# Side-chain edits at a nanobody interface with dihydrofolate reductase

The target was dihydrofolate reductase from Gammaproteobacteria.

Target sequence: MGIKYSLIVAIGKHREMGADNDLLWHLPRDMQFFKETTTGHAVVMGRKSWESIPQKYRPLPNRLNFVLTRDKNYSAEGATVIYDLKEVAQHLEGKNLTCFIIGGAQIYQLALETGLLNEMYVTQVHNTFEEADTFFPFVNWGEWEEEDILEQDKDEKHLYSFNIKKFTR

Starting nanobody, numbered sequentially rather than by an antibody scheme: QVQLVESGGGLVQAGGSLRLSCAASGSTFSFPARGWYRQAPGKQRELVATIFDTGSTKYADSVKGRFTISRDNAKNTVYLQMNSLKPEDTAVYYCRHEKQGKFGTVDYWGQGTQVTVSS

The two are predicted to dock like this:
């Protein structure tokens, strides 16, 4: 079987992802969805995203961790360093696992450009964040079939409501 | 790096009051959940109180009505007002801050402050 490439991201109304190298929100149910969806699979992230994880929490547990970079001298203890998204397939040979693209912005852009993606999980946070300095790339959503996965209202632990959709093609 | 520093512990007679403080330093970010745990000698660490960034609170049954958790976000500080103290409240009290990172939760703990309640 061929390897499946998937993407998972949370964005505000204007595709906001972060500010000052940090999240714009705290959404425990979305974090639970991320963990449940990616556990048992592979995750691919850029160097900055890898380095944003405190060292004692690296690698992300119960997932094969990949760091995509152009730096041939880069070392990431607990992760496999790769230089092209297609390299993930050779590491997953015979395992029938999904490769989840988990950010940051440049890695998302690359994944969207390569034509490898079979699906995307997109969390839409129901707010705008004017302080944002990092954004998800523009996507022609009309080219994708969508499916509603989850809706979360504001509650004790959620300042913002959100919904999650799965996009396939 | 985030550092949490507790203060306000000490020796107090039963029926008395103490106010614990936990100041966070080393970052300008906020925490979605902050709280207090305690550990008496020979016992497991237990939850005392939590305050969420929504303002919601939770308390252990053993302290309801006697303890109040509060916060001052401008000072990046969490408080535990402890009233009607009993000898069984004697423990090291630890503050805990939960942060949601990009890919998971990270817990920060303080060094602890001793509370001793004499009869």
């Amino acid at each position: 079987m061929g390897i499946k490439y998937s993407l998972i991201v949370a964005i505000g109304k204007h595709r906001e992802m972060g500010a000052d190298n940090d999240l714009l929100w705290h959404l425990p149910r979305d974090m639970q969805f991320f963990k449940e969806t990616t556990t048992g699979h592979a995750v691919v992230m850029g160097r900055k995203s890898w380095e944003s994880i405190p060292q004692k929490y690296r690698p992300l547990p119960n997932r094969l961790n990949f760091v995509l970079t152009r730096d041939k001298n880069y070392s990431a203890e607990g992760a496999t360093v790769i230089y092209d998204l297609k390299e993930v397939a050779q590491h997953l040979e015979g395992k029938n696992l999904t490769c989840f693209i988990i950010g940051g912005a440049q890695i998302y852009q690359l994944a969207l450009e390569t034509g490898l993606l079979n699906e995307m999980y997109v969390t839409q946070v129901h707010n705008t964040f004017e302080e944002a300095d990092t954004f998800f790339p523009f996507v022609n959503w009309g080219e994708w079939e969508e499916e509603d996965i989850l809706e979360q209202d504001k509650d004790e632990k959620h300042l913002y409501s959100f919904n999650i959709k799965k996009f396939t093609r | 790096q985030v550092q949490l520093v507790e203060s306000g512990g000490g020796l107090v007679q039963a029926g008395g009051s103490l106010r614990l403080s936990c100041a966070a330093s080393g970052s300008t970010f906020s925490f979605p959940a902050r709280g207090w745990y305690r550990q008496a000698p020979g016992k497991q660490r237990e939850l005392v109180a939590t305050i969420f960034d929504t303002g919601s609170t939770k308390y252990a049954d053993s302290v309801k009505g006697r303890f109040t958790i509060s916060r001052d976000n401008a000072k990046n500080t969490v408080y535990l007002q402890m009233n009607s103290l009993k000898p069984e409240d004697t423990a090291v009290y630890y503050c805990r801050h939960e942060k949601q990172g990009k890919f998971g939760t990270v817990d920060y703990w303080g060094q602890g402050t001793q509370v001793t309640v004499s009869s």

All structures and binding changes reported here are computational predictions, not experimental observations.

## The CDR3 tip and its flanking loops

Step 1 introduced F103T+G104D into CDR3, and the variant ranked lower than the starting design. Binder Phe103 had filled a largely hydrophobic pocket formed by target Phe34, Ser49, Ile53, Leu60 and Ile102, whereas the small threonine reached only Phe34 and Leu60. Asp104, replacing a glycine that grazed target Met31, formed a salt bridge with target Lys35. That charge pair apparently could not offset the emptier pocket, and the starting design remained the parent.

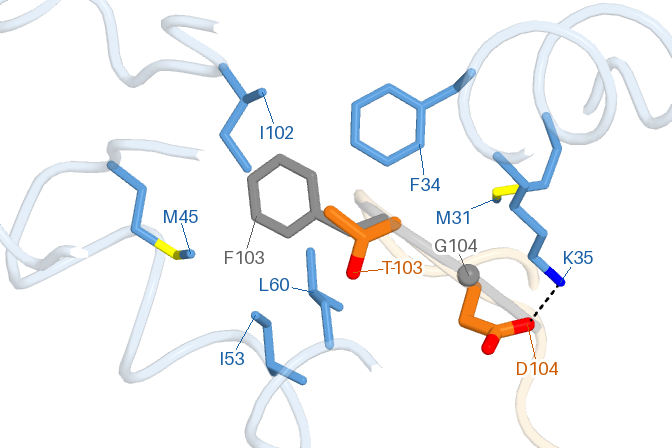
F103T+G104D near target Phe34, Lys35 and Leu60, with old side chains gray, new ones orange and target residues blue. In every panel, a dashed line is a polar contact in that particular model; the text goes by what most predictions agree on, which may be fewer bonds.

In step 2, the CDR1 edits F29Y+P32W left the ranking about level, and the parent was retained. Binder Phe29 had no stable partner, while Tyr29 lay against target Ala19 and Glu131. Trp32, however, only brushed target His26, on which the proline had rested. The gain and the loss may have cancelled, or both may have mattered little.

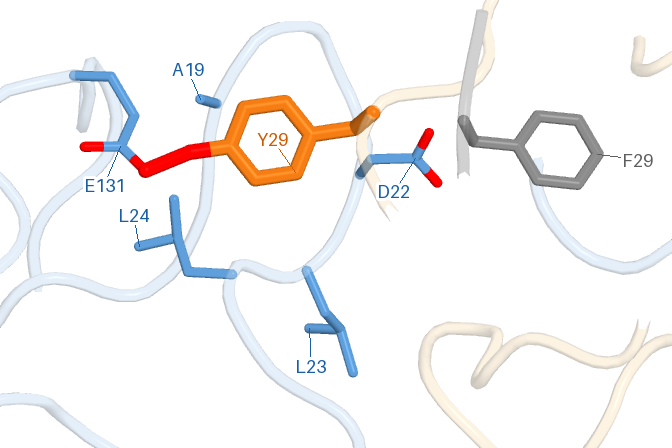
F29Y with target Ala19, Leu24 and Glu131.

S56K+F103R+G104N, in step 3, ranked far lower and was discarded. The variant could not be placed reliably on the target, so its contacts are unknown. In the parent, Ser56 of CDR2 lay against target Glu156 and Phe103 occupied the pocket. Putting a charge among nonpolar residues is a plausible cause, although the edits cannot be separated.

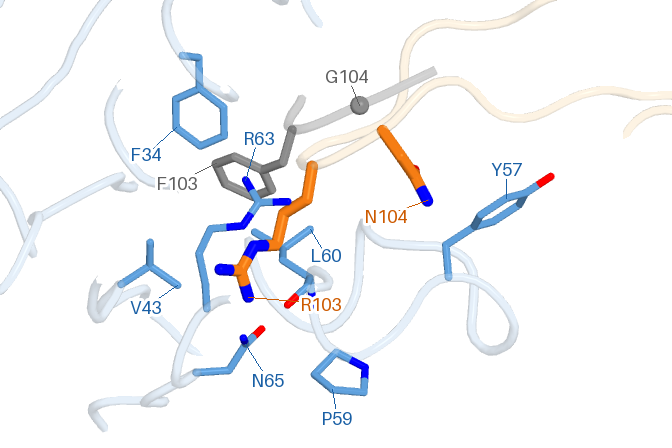
F103R+G104N laid onto the parent's pose, near target Phe34, Tyr57 and Leu60.

Step 4 combined F52H+S56D in CDR2 with G101D in CDR3, ranked lower and was dropped. His52 and Asp56 kept their predecessors' contacts with target Lys157 and Glu156, respectively. Asp101 retained the glycine's glancing contacts with target Leu23 and Met31 and also skimmed Ser52, Ile53 and Pro54, while binder Lys102 gained a hydrogen bond to target Ser49. These contacts do not explain the decline. It may reflect one carboxylate sitting beside a glutamate and another in mostly nonpolar surroundings.

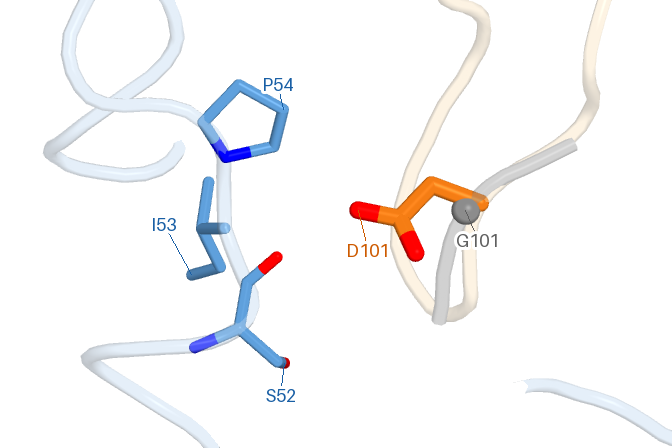
G101D beside target Ser52, Ile53 and Pro54.

With S30Y+F103K, step 5 fell far lower in the ranking and was set aside. No dependable binding mode emerged. Ser30 of CDR1 had made only faint contact with target His26, so the loss of the Phe103 ring seems the likelier cause. Lysine is long enough for a pocket, but its charged tip is costly to take out of water.

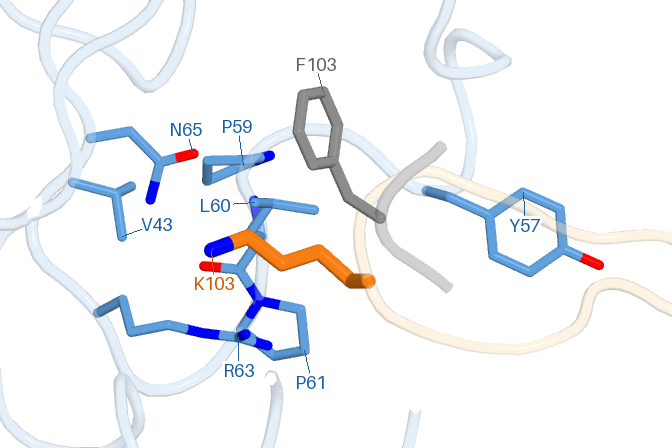
F103K laid onto the parent's pose, near target Tyr57, Leu60 and Arg63.

## CDR2 and the two sides of CDR3

F52M+V106I ranked higher in step 6 and became the parent. Met52 of CDR2 lay against target Lys157, as the phenylalanine had, and Ile106 of CDR3 kept the valine's partners, target Pro54 and Tyr57. Binder Thr54 lost its contact with Lys157. With no new partners at either edited position, the gain may have come from a closer fit, with flexible methionine along the lysine chain or isoleucine's extra carbon against the two rings.

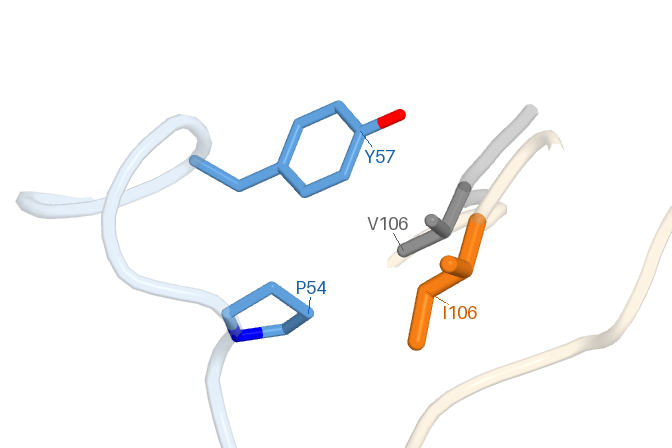
V106I against target Pro54 and Tyr57.

Step 7, T54L+E98P, ranked far lower than this new parent and was not kept. Its position on the target was uncertain. Thr54 had hydrogen-bonded to the backbone of target Glu156 and nestled against that residue and Leu159, and leucine lacks a hydroxyl for such a bond. Glu98 of CDR3 had only grazed target His26, but a proline there could have distorted the base of the loop.

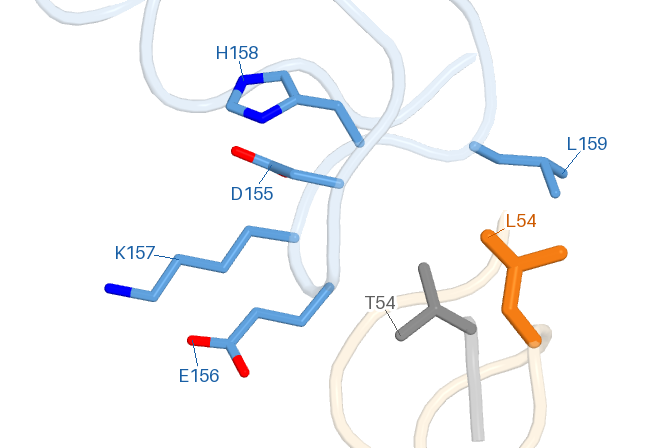
T54L beside the target loop from Asp155 to Leu159.

The ranking was essentially unchanged by F103W+I106Y in step 8, so the parent stayed. Trp103 kept the phenylalanine's pocket contacts and added a hydrogen bond to the backbone of target Ile102, while Tyr106 still covered target Pro54 and Tyr57. Binder Lys102, however, lost its hydrogen bond to target Asn21 and its contact with Ser52. Larger aromatics thus seemed to be tolerated, perhaps at the price of shifting a neighbour.

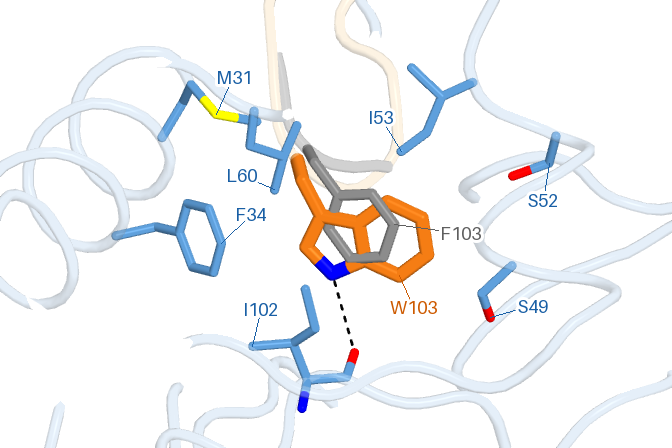
F103W among target Phe34, Ser49, Ile53, Leu60 and Ile102.

Step 9 made the CDR3 edits Q100L+F103E+I106R, which ranked far lower and were abandoned. The model found no convincing complex. Gln100 had touched target Leu23, His26 and Met31 and hydrogen-bonded to the backbone of Leu27, a bond that a leucine side chain cannot make. The other edits placed charges where Phe103 and Ile106 had met largely nonpolar surfaces. Any of these changes could have contributed.

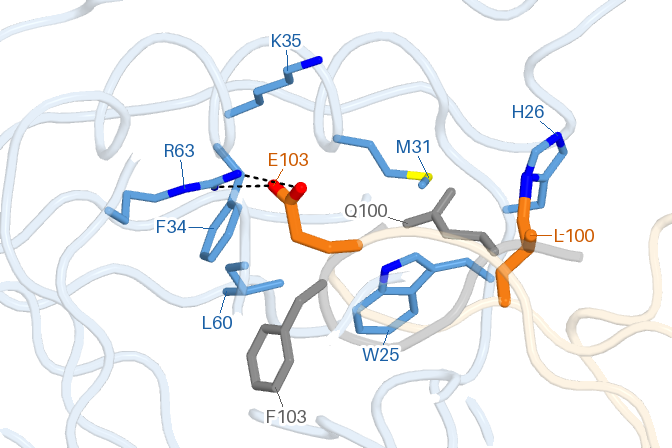
Q100L+F103E near target His26, Met31, Phe34 and Leu60.

In step 10, D53Y+K99N ranked lower, leaving the parent in place. Tyr53 of CDR2 settled against target Leu159, which the aspartate had scarcely reached in this parent. In CDR3, Lys99 had formed a salt bridge with target Asp22, whereas the shorter, neutral asparagine found no lasting partner. Binder Lys102 again let go of target Asn21 and Ser52. The CDR3 losses probably outweighed the added packing.

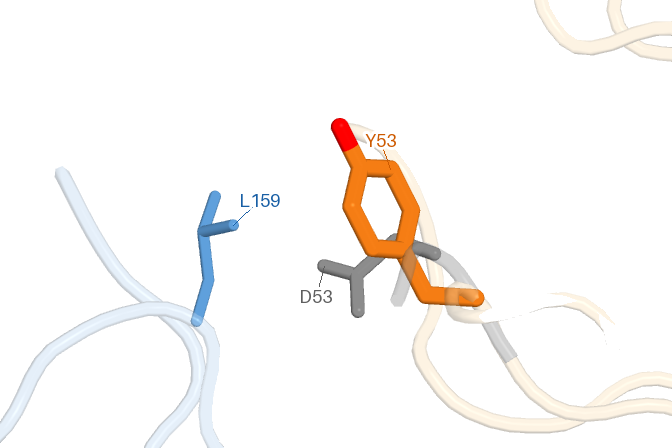
D53Y next to target Leu159.

A far lower ranking followed T54H+S56L+D107A in step 11, and these edits went no further. The variant had no trustworthy pose. In the parent, Thr54 and Ser56 both hydrogen-bonded to target Glu156, while Asp107 of CDR3 lightly touched target Tyr57. Together with step 7, this suggested that small hydroxyl-bearing residues suit the Glu156 loop, although Thr54 was never edited alone.

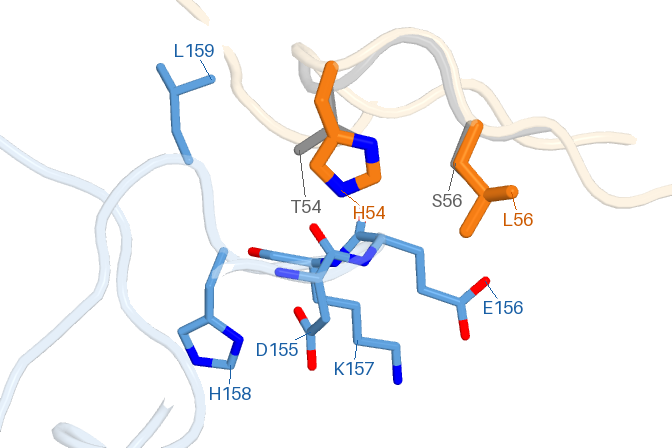
T54H+S56L laid onto the parent's pose, beside target Glu156, Lys157 and Leu159.

## CDR1 and the rim of the pocket

Step 12 tested P32I+G104S, which ranked about the same as the parent and was not adopted. Ile32 stayed against target His26 and added a backbone hydrogen bond to it, plausibly because it has the amide hydrogen that proline lacks. Ser104 only skimmed target Met31, as the glycine had, along with Tyr57. Binder Thr54 regained contact with target Lys157. These additions brought no clear predicted benefit.

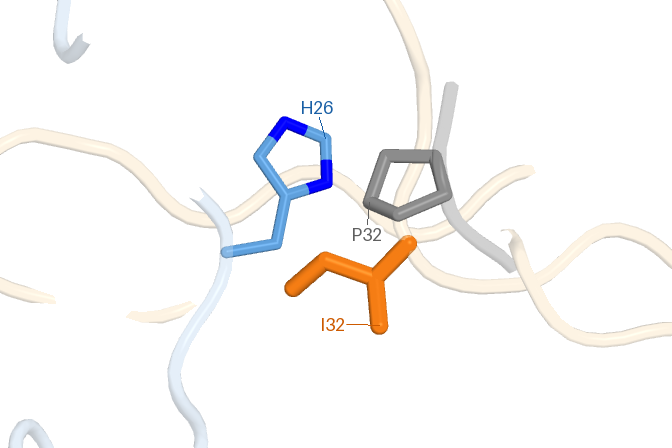
P32I beside target His26.

F29R+G104L, in step 13, ranked higher and was carried forward. Arg29 came just within reach of target Glu131, where phenylalanine had lacked a steady contact, but formed no salt bridge. Leu104 packed against target Tyr57, supplying nonpolar surface that glycine could not, and binder Thr54 gained contact with target His158. The leucine offered the more direct explanation, though the arginine's charge may also have helped.

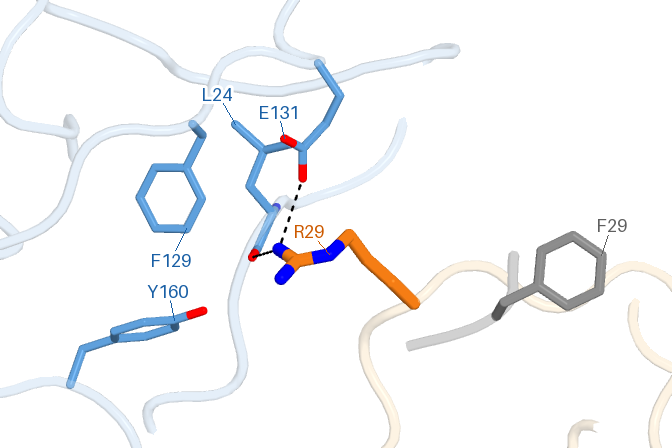
F29R near target Leu24, Phe129 and Glu131, with the old binder laid onto the new pose.

In step 14, P32S+K99R+L104I ranked higher than that design and replaced it as the parent. Ser32 kept the contact with target His26 and added a backbone hydrogen bond, while Arg99 preserved the salt bridge to target Asp22. Ile104 reached target Leu60 as well as Tyr57, and binder Gln100 gained packing against target Leu27. Because a similar bond at position 32 had come without improvement in step 12, the fuller CDR3 packing or the arginine may have mattered more.

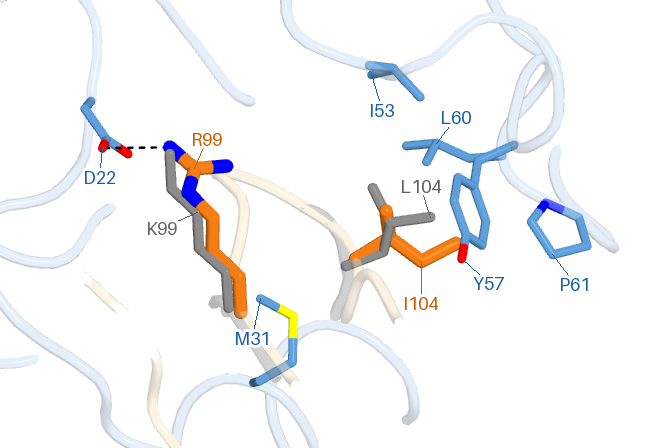
K99R+L104I with target Asp22, Tyr57 and Leu60.

Step 15 brought G101Y+K102S, which ranked lower and was not retained. Tyr101 rested on target Pro54 instead of grazing Leu23 and Met31. Binder Lys102 had hydrogen-bonded to target Asn21 and lain along Asn21, Leu23 and Ser52, but the short serine lost the bond and kept only faint contacts. Binder Asp53 also parted from target Leu159, and Gln100 lost its packing on Leu27. The shortened side chain, a loop displaced by tyrosine, or both could account for the result.

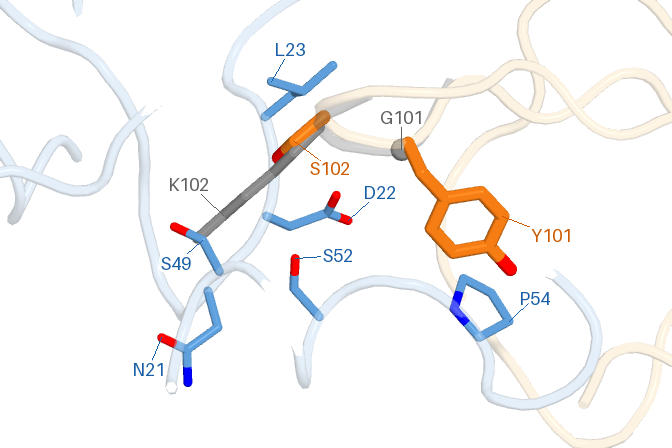
G101Y+K102S near target Asn21, Leu23, Ser52 and Pro54.

F103R+I104L ranked far lower in step 16, and the parent stood. Arg103 entered the pocket and hydrogen-bonded to target Tyr108 and the backbones of Ile8 and Ile102. It still touched Phe34, Leu60 and Ile102, but no longer Ser49 or Ile53. Leu104 kept target Tyr57 and exchanged Leu60 for Ile53, while binder Lys102 lost its packing on target Asn21. Since Leu104 had been tolerated in step 13, the arginine was the likelier cause, its hydrogen bonds probably failing to pay for a buried charge.

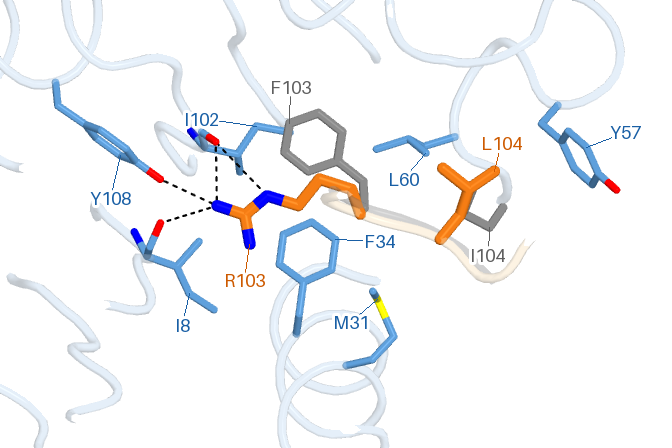
F103R+I104L among target Ile8, Phe34, Tyr57, Ile102 and Tyr108.

## The resulting interface

The best design came from step 14 and carried F29R+P32S+F52M+K99R+G104I+V106I. It ranked far higher than the starting nanobody, and its interface was predicted with confidence.

Final sequence: QVQLVESGGGLVQAGGSLRLSCAASGSTRSFSARGWYRQAPGKQRELVATIMDTGSTKYADSVKGRFTISRDNAKNTVYLQMNSLKPEDTAVYYCRHERQGKFITIDYWGQGTQVTVSS

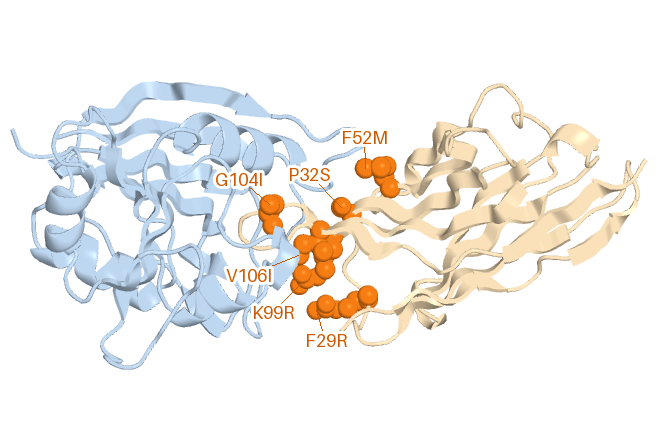
The whole final complex, with the target pale blue, the binder pale orange and side chains that differ from the start as orange spheres.

The predictions favored an interface centred on an aromatic residue at binder position 103, in the pocket lined by target Phe34, Ile53, Leu60 and Ile102. Phenylalanine served well and tryptophan appeared tolerated. At the rim, they favored isoleucine at 104 and 106, against target Tyr57, Leu60 and Pro54. The rest of CDR3 was best served by Gln100 bonding to the backbone of target Leu27, a positive charge at 99 facing Asp22, and a long Lys102 reaching Asn21.

Outside CDR3, the favored design kept small polar residues at 54 and 56 beside target Glu156, with methionine at 52 against Lys157. Its Ser30, Ser32 and Asp53 hydrogen-bonded to target His26, while Arg29 had no steady contact.

The predictions argued most strongly against a charge at 103 or bulk at 54. They also disfavored a small side chain at 103, shorter ones at 99 or 102, and replacement of Gly101. Because every step combined edits, these preferences remain inferences, but added contacts repeatedly failed to raise the ranking when existing ones were lost.